The target is a secretion system C-terminal sorting domain-containing protein from the Bacteroidota/Chlorobiota group.

Target sequence: MLTYFFAATSSVRESDGALPKEFRLEQNYPNPFNPTTTIAYTLPKRSKVSLKVFDVLGREVATLVNQVQEVGAYRAYFSAHGLTSGMYFYQLRADEFSQTRKMTLLK

Starting nanobody, numbered sequentially along the chain: QVQLVESGGGLVQAGGSLRLSCTASGRTFNIIAYAWFRQAPGKERDRVSAIDWKDGSTWYHDSVKGRFTISRDNAKNTVYLQMNSLKPEDTAVYYCAAANYVNLSGDSDYQYWGQGTQVTVSS

Predicted starting complex, target first:
């Protein structure tokens, strides 16, 4: 089940239409990363979505998603262009759901 | 903010070939996929081909398999569509599209679009 969202699915292949039943924010893959990683999440309903990246001081260093999105399983690509090695946080906010995870950039 | 500019369209005889180009500029480093769409008069816009920017894997609509080839040049931020064995039904405006994120459970959303380039195939 987790394999469906992380390793096996190309961003360009047609989906088989399976719809998620819950909000989820996955651990980024790869982690540690250099300099790119994929962040996966699921929406069980149409939601106002924000996916942002912060440094250890709480400064926003990137916004990956900031819009209304339909129900589905999503992948967003993050490139740490211009960032230094260290710990970063990514936060998904989707309507009432909020979750933050950490990721490690190792150049 | 990503800008996409298509080129290479034109008039060609049935059986001929064209190569479309799409050059991306702006904040392109987070793009996960590019695609070509086409829209004929009175028809809906349909995805023709797509390429995953990270691993290079491709997808083709059944109507173009074996005739069209999508490819990329990462250094130039350029995506190509080589169109061979063209038919009158390939006549359409062709659009380049790009995505920062994709929906794996439903229709693929593309967040950036070019202005389109006309391809006309005469019999």
């Amino acid at each position: 089940m987790l394999t469906y969202f992380f390793a096996a699915t190309s961003s360009v292949r047609e989906s088989d239409g399976a719809l998620p039943k819950e909000f989820r924010l996955e651990q980024n893959y790869p982690n540690p990363f250099n300099p790119t990683t994929t962040i996966a999440y699921t929406l069980p309903k149409r939601s106002k979505v924000s996916l942002k990246v912060f440094d250890v001081l709480g400064r926003e260093v990137a916004t990956l998603v900031n819009q209304v999105q339909e129900v589905g399983a999503y992948r967003a690509y993050f490139s740490a262009h211009g960032l230094t090695s260290g710990m970063y946080f990514y936060q998904l906010r989707a309507d009432e759901f909020s979750q933050t995870r950490k990721m490690t950039l190792l150049k | 903010q990503v800008q996409l500019v298509e080129s290479g369209g034109g008039l060609v005889q049935a059986g001929g070939s064209l190569r479309l180009s799409c050059t991306a500029s702006g904040r392109t480093f987070n793009i996960i996929a590019y695609a070509w769409f086409r829209q004929a008069p009175g028809k809906e816009r349909d995805r023709v081909s797509a390429i995953d920017w990270k691993d290079g894997s491709t997808w083709y609509h059944d109507s173009v398999k074996g005739r069209f080839t999508i490819s990329r040049d990462n250094a130039k931020n350029t995506v190509y569509l080589q169109m061979n064995s063209l038919k009158p039904e390939d006549t359409a405006v062709y659009y380049c599209a790009a995505a920062n994120y994709v929906n794996l459970s439903g229709d693929s959303d593309y967040q950036y679009w070019g202005q389109g380039t006309q391809v006309t195939v005469s019999s």

Every structure and effect reported here comes from a prediction model's assessment of the interface, not from measurement.

The first mutant carries S105D in the binder's CDR3. S105 lies against target G72 and hydrogen bonds to the backbone of target A18 and A73, while its own backbone bonds to target S15. The edit is predicted to impair binding severely, and the starting nanobody remains the working design. The model finds no reliable placement for the mutant. Aspartate probably suits this site poorly because it adds charge and cannot donate a hydrogen bond to a backbone carbonyl.

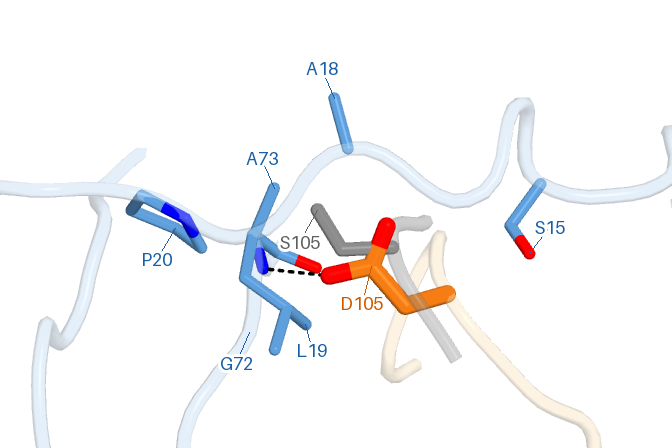
Binder edit S105D, with the old side chain gray, the new one orange, and target residues including S15, A18, G72 and A73 blue. Only one of the repeated predictions is pictured each time, with dashes for its possible hydrogen bonds; a bond that most other predictions lack is treated as absent in the text.

The next mutant combines N30R and I31L in CDR1 with Y101R and L104I in CDR3. N30 bonds to the backbone of target S79, and I31 grazes target Y77. Y101 rests on target V65, Q67, Y74 and A76, and L104 on target T9, S11, A73 and R75. Predicted affinity is far lower, and the complex is too uncertain to read new contacts. Replacing a well-packed ring with charged arginine is one plausible cause.

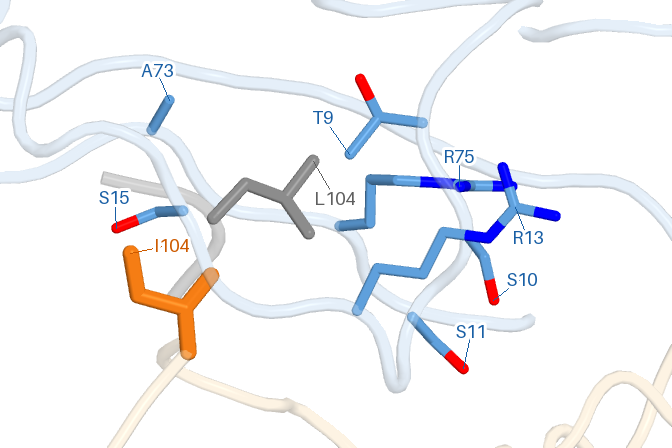
L104I near target T9, S11, A73 and R75, overlaid on the working design's pose.

I32L and A33V in CDR1 come together with N100H and G106S in CDR3. I32 contacts target S11, R75 and Y77, and the G106 backbone bonds to target S15. A33 only brushes target S11 and V12, as N100 does target R75 to Y77. This mutant is much less likely to bind, by the model, and has no dependable pose. Three edits add bulk, which may crowd the interface.

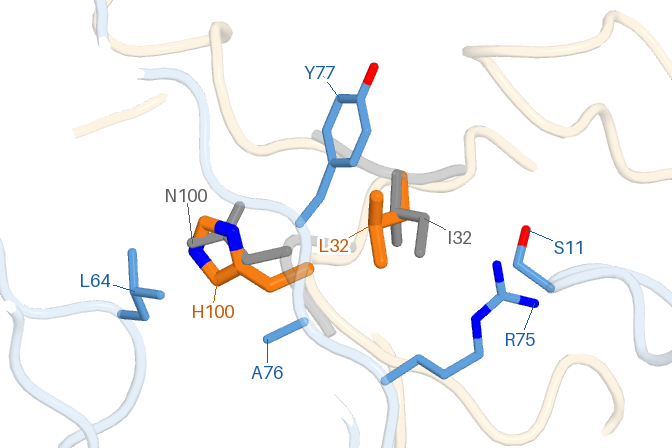
I32L and N100H near target S11, R75 and Y77, superimposed on the working design's pose.

A50Y changes a CDR2 alanine whose methyl group sits against target V12. The edit is expected to hurt greatly. No clear binding mode emerges, but the likely explanation is steric, since a space that suits a methyl group may have no room for a phenol ring.

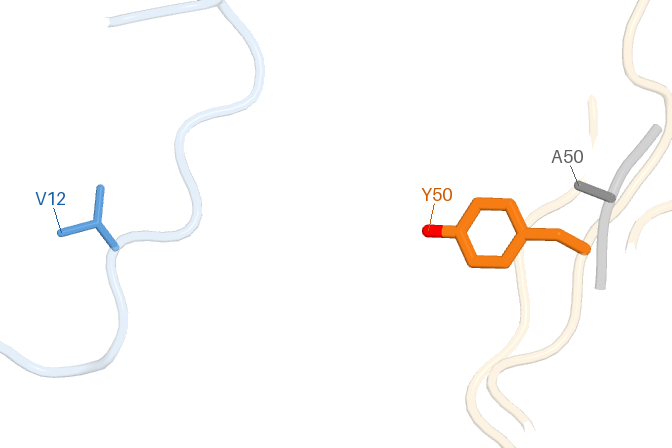
A50Y beside target V12.

F29N replaces a CDR1 ring that leans on target S79 and H81. Predicted affinity is about the same, and the edit is not kept. N29 makes only glancing contact with target Y77 and S79. Elsewhere, binder W59 gains packing against target R13, and the binder's L104 backbone loses its bond to target S15. The ring at position 29 appears dispensable.

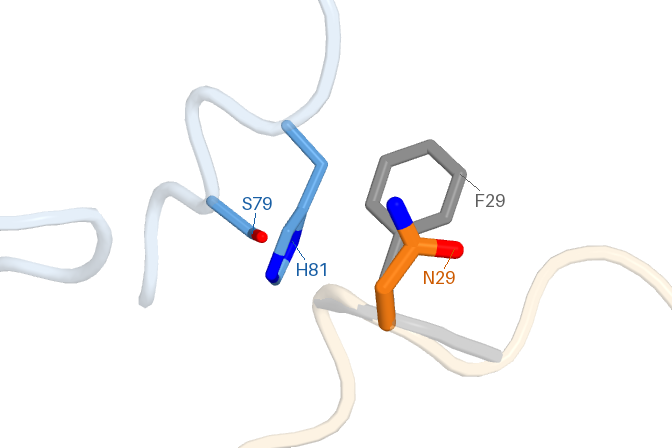
F29N beside target S79 and H81.

Another mutant joins I32L to the CDR3 edits V102T, N103S and L104Y. I32, V102 and L104 all touch target S11, and the latter two pair backbone to backbone with target R75 and A73, respectively. N103 hydrogen bonds to target Y74 and the backbone of target V71 and A73. The set is predicted to weaken binding sharply, leaving no trustworthy pose. Changing three consecutive side chains may disrupt the pairing of CDR3 with the target strand.

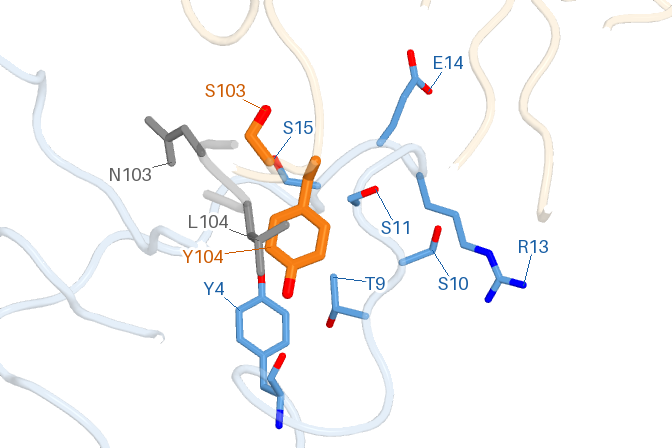
L104Y and N103S on the working design's pose, with target Y4, T9, S11 and S15.

K54Y and S57A both fall in CDR2, where K54 lies against target Y77 and S57 hydrogen bonds to target S10. The pair is predicted to impair binding. Y54 still meets target Y77, but A57 has no hydroxyl to make the serine's bond, and binder N103 loses its bond to the backbone of target A73. These polar losses may explain the decline, though the two edits cannot be separated.

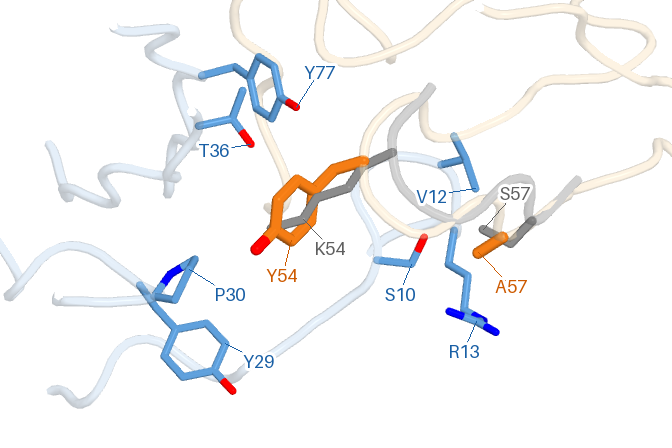
K54Y and S57A with target S10, V12, R13 and Y77.

N100E and Y101S alter neighbors in CDR3. N100 lightly touches target R75 to Y77, while Y101 covers target V65, Y74 and A76 and bonds to target Q67. Predicted affinity is much lower, and the model cannot place the binder with confidence. Serine is probably too small to cover this largely nonpolar patch, and the added charge may also contribute.

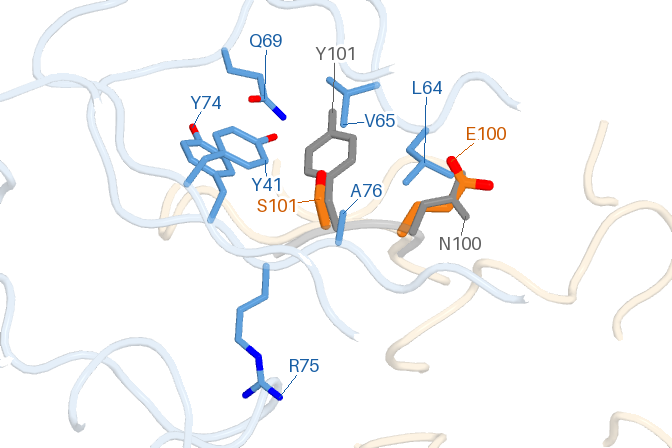
Y101S and N100E laid onto the working design's pose, near target L64, V65, Y74 and A76.

N30F, I32Q, Y101A and N103M span CDR1 and CDR3. The asparagines bond to the target backbone, N30 at S79 and N103 at V71 and A73, while I32 contacts target Y77 and Y101 the patch around target Y74. Together the edits are expected to hurt badly. The new contacts are uncertain, but losing both amides and the ring plausibly removes hydrogen bonds and packing at once.

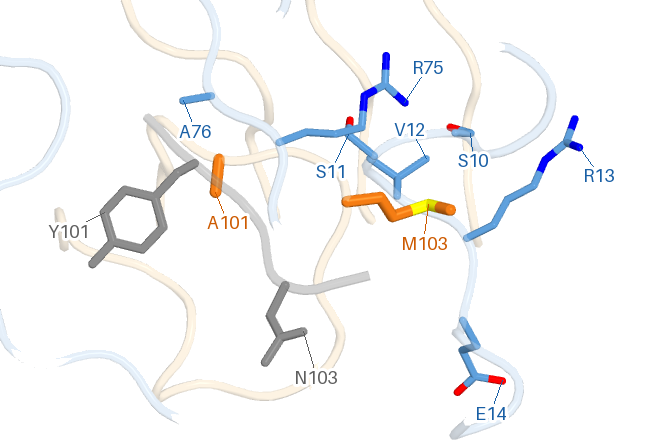
Y101A and N103M overlaid on the working design's pose, with target S10 to E14, R75 and A76.

I32L is next paired with V102Y. Both original residues touch target S11, and I32 also meets target R75 and Y77, while V102 shares a backbone bond with target R75. By the model, the mutant is far less likely to bind, and its pose is unresolved. Tyrosine may be too large here, although I32L is never tested alone and could share responsibility.

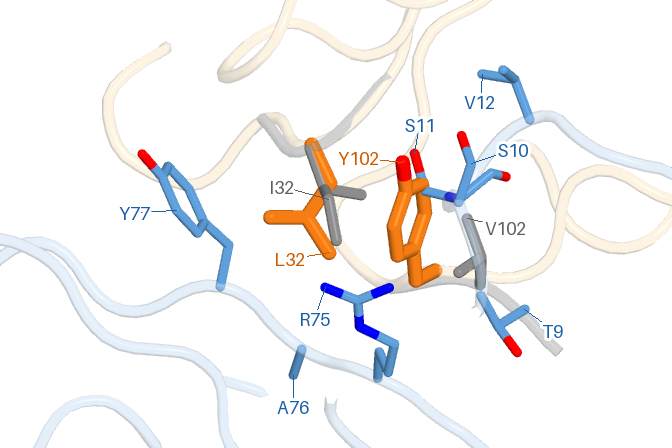
V102Y and I32L on the working design's pose, near target S11, R75 and Y77.

Y101F removes the hydroxyl from the CDR3 tyrosine that bonds to target Q67 and rests on target V65, Q67, Y74 and A76. The edit is predicted to improve binding and enters the working design. F101 loses the hydrogen bond but keeps the packing, suggesting that the ring is what this patch needs. The pose also shifts. Binder N30 settles against target L64 and F78, and binder K54 bonds to target T36, while binder F29, I32 and A50 lose packing against target S79, S11 and V12, respectively.

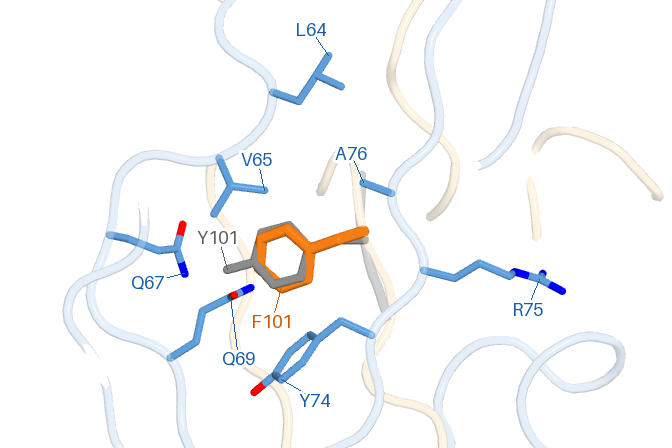
Y101F among target V65, Q67, Y74 and A76.

On this background, F29H changes the CDR1 ring beside target H81, and D109Q neutralizes a CDR3 residue that scarcely reaches target Q67. The pair is predicted to strengthen binding, and both edits are carried forward. H29 stays against target H81, while Q109 contacts target E70 and hydrogen bonds to its backbone and to target Y74. Binder F101 adds contact with target Q69, though binder K54 loses its bond to target T36 and binder L104 its packing against target A73. A longer, neutral amide may approach the target's acidic E70 more easily than aspartate, but neither edit is isolated.

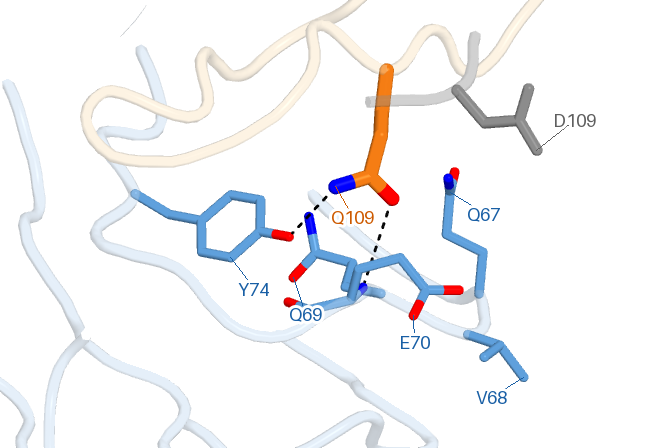
D109Q with target Q67, Q69, E70 and Y74.

I51R and N100D introduce charges into CDR2 and CDR3. I51 has no lasting target contact, whereas N100 now bonds to the backbone of target L64 and pairs through its own backbone with target Y77. Predicted affinity is far lower than for the working design. In a shifted pose, D100 keeps the backbone pairing but loses the other bond, and binder F101 leaves target Q69. Aspartate's lack of a side-chain donor is a likely factor. R51 makes no steady contact either, but could disturb the nanobody's fold.

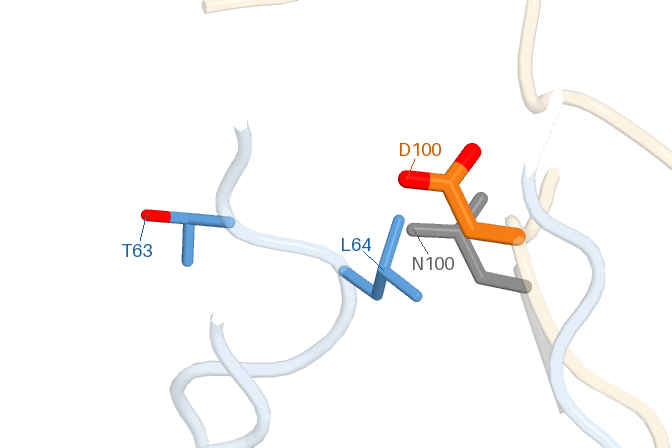
N100D beside target T63 and L64.

N100F, N103S, S105N and Q109E each replace a hydrogen-bonding residue of CDR3. N100 bonds to target L64, N103 to target Y74, S105 to target A73, and Q109 to target E70 and Y74. The combination is predicted to impair binding heavily, and no credible complex results. Several bonds are probably disrupted together, and E109 may be repelled by target E70.

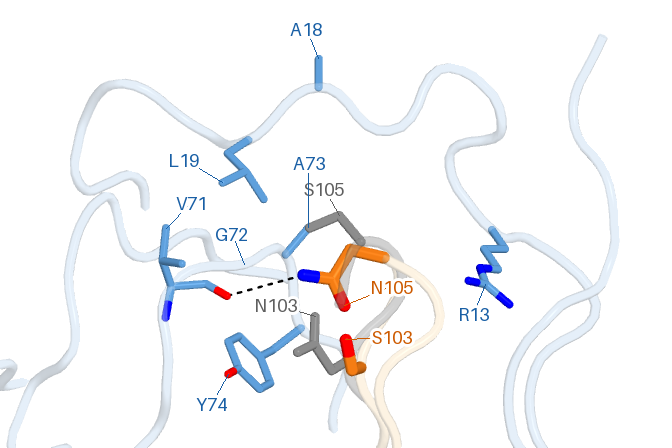
S105N and N103S with target A18, G72, A73 and Y74.

L104N, G106T, S108K and Y110A also lie in CDR3. L104 rests on target F6 and R75 and pairs with the backbone of target A73. G106 has no stable contact, and S108 and Y110 just skim target S11 and Q67, respectively. The edits are expected to hurt substantially, and the pose becomes uncertain. Losing leucine's packing or glycine's flexibility could unsettle the loop.

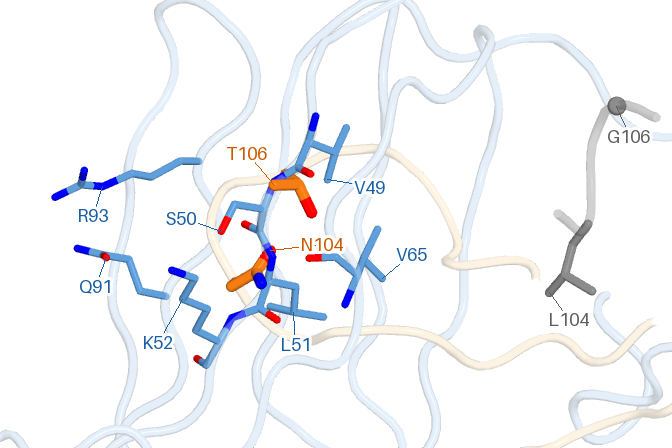
L104N and G106T superimposed on the working design's pose, with target V49 to K52, V65, Q91 and R93.

W59E replaces a CDR2 tryptophan that has no consistent target contact in the working design. Predicted affinity is essentially unchanged, so tryptophan stays. The pose shifts, with E59 lying against target L2, T3 and F6 and bonding to the backbone of that phenylalanine, and binder L104 regains packing against target A73. The contacts do not explain why these additions bring no gain.

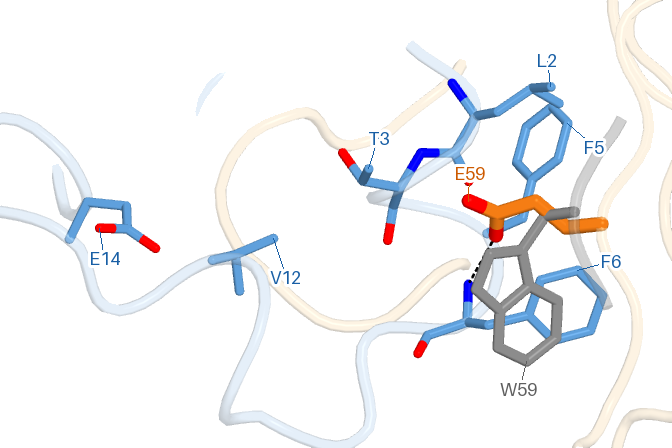
W59E with target L2, T3, F6 and V12.

H29F, I32R, K54V and S108I reach across all three CDRs. H29 sits against target H81 and I32 against target Y77, while K54 grazes target T38 and Y77, and S108 target S11. This mutant is more likely to bind, by the model, and becomes the working design. F29 and R32 keep their predecessors' partners, and V54 and I108 now pack against target Y77 and S11, respectively. As the pose shifts, binder Q109 trades its contacts with target E70 and Y74 for a bond from its backbone to target Q67. The added nonpolar packing may underlie the gain, but no single edit can be credited.

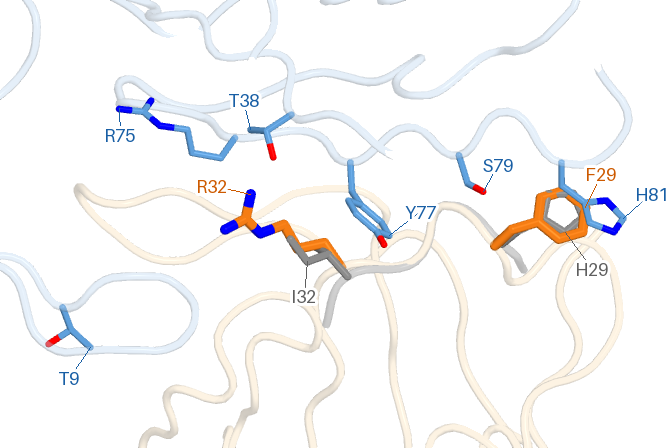
H29F and I32R with target R75, Y77, S79 and H81.

This mutant is the best design overall, with a confidently modelled interface and much higher predicted affinity than the start. It carries I32R, K54V, Y101F, S108I and D109Q, with position 29 back to phenylalanine.

Final sequence: QVQLVESGGGLVQAGGSLRLSCTASGRTFNIRAYAWFRQAPGKERDRVSAIDWVDGSTWYHDSVKGRFTISRDNAKNTVYLQMNSLKPEDTAVYYCAAANFVNLSGDIQYQYWGQGTQVTVSS

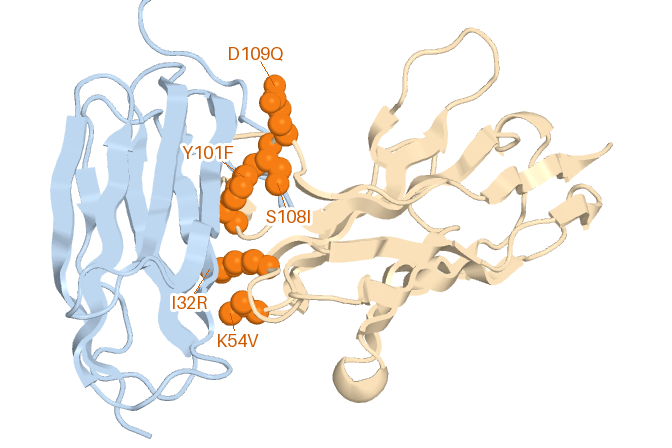
The whole final complex, with the target pale blue, the binder pale orange and side chains that differ from the start as orange spheres.

The predictions favor a binder whose CDR3 runs along the target strand from G72 to Y77, paired through the backbones of binder N100, V102 and L104. Binder position 101 is best served by an aromatic ring over target V65, Y74 and A76, and phenylalanine in place of tyrosine is the only gain traced to a single edit. Around it, the model prefers neutral hydrogen-bond donors facing the target backbone, namely asparagine at 100 and 103 and serine at 105. Binder position 50 favors a small side chain against target V12.

Evidence from combined edits is less direct, but supports glutamine at binder position 109, valine at 54 and arginine at 32 against target Y77, isoleucine at 108 against target S11, and retention of serine at 57. Binder positions 29 and 59 appear tolerant. The predictions argue most directly against aspartate at 105 and tyrosine at 50. They also disfavor combinations that remove the ring at 101, put an acid at 100 or rework the CDR3 stretch from 102 to 106.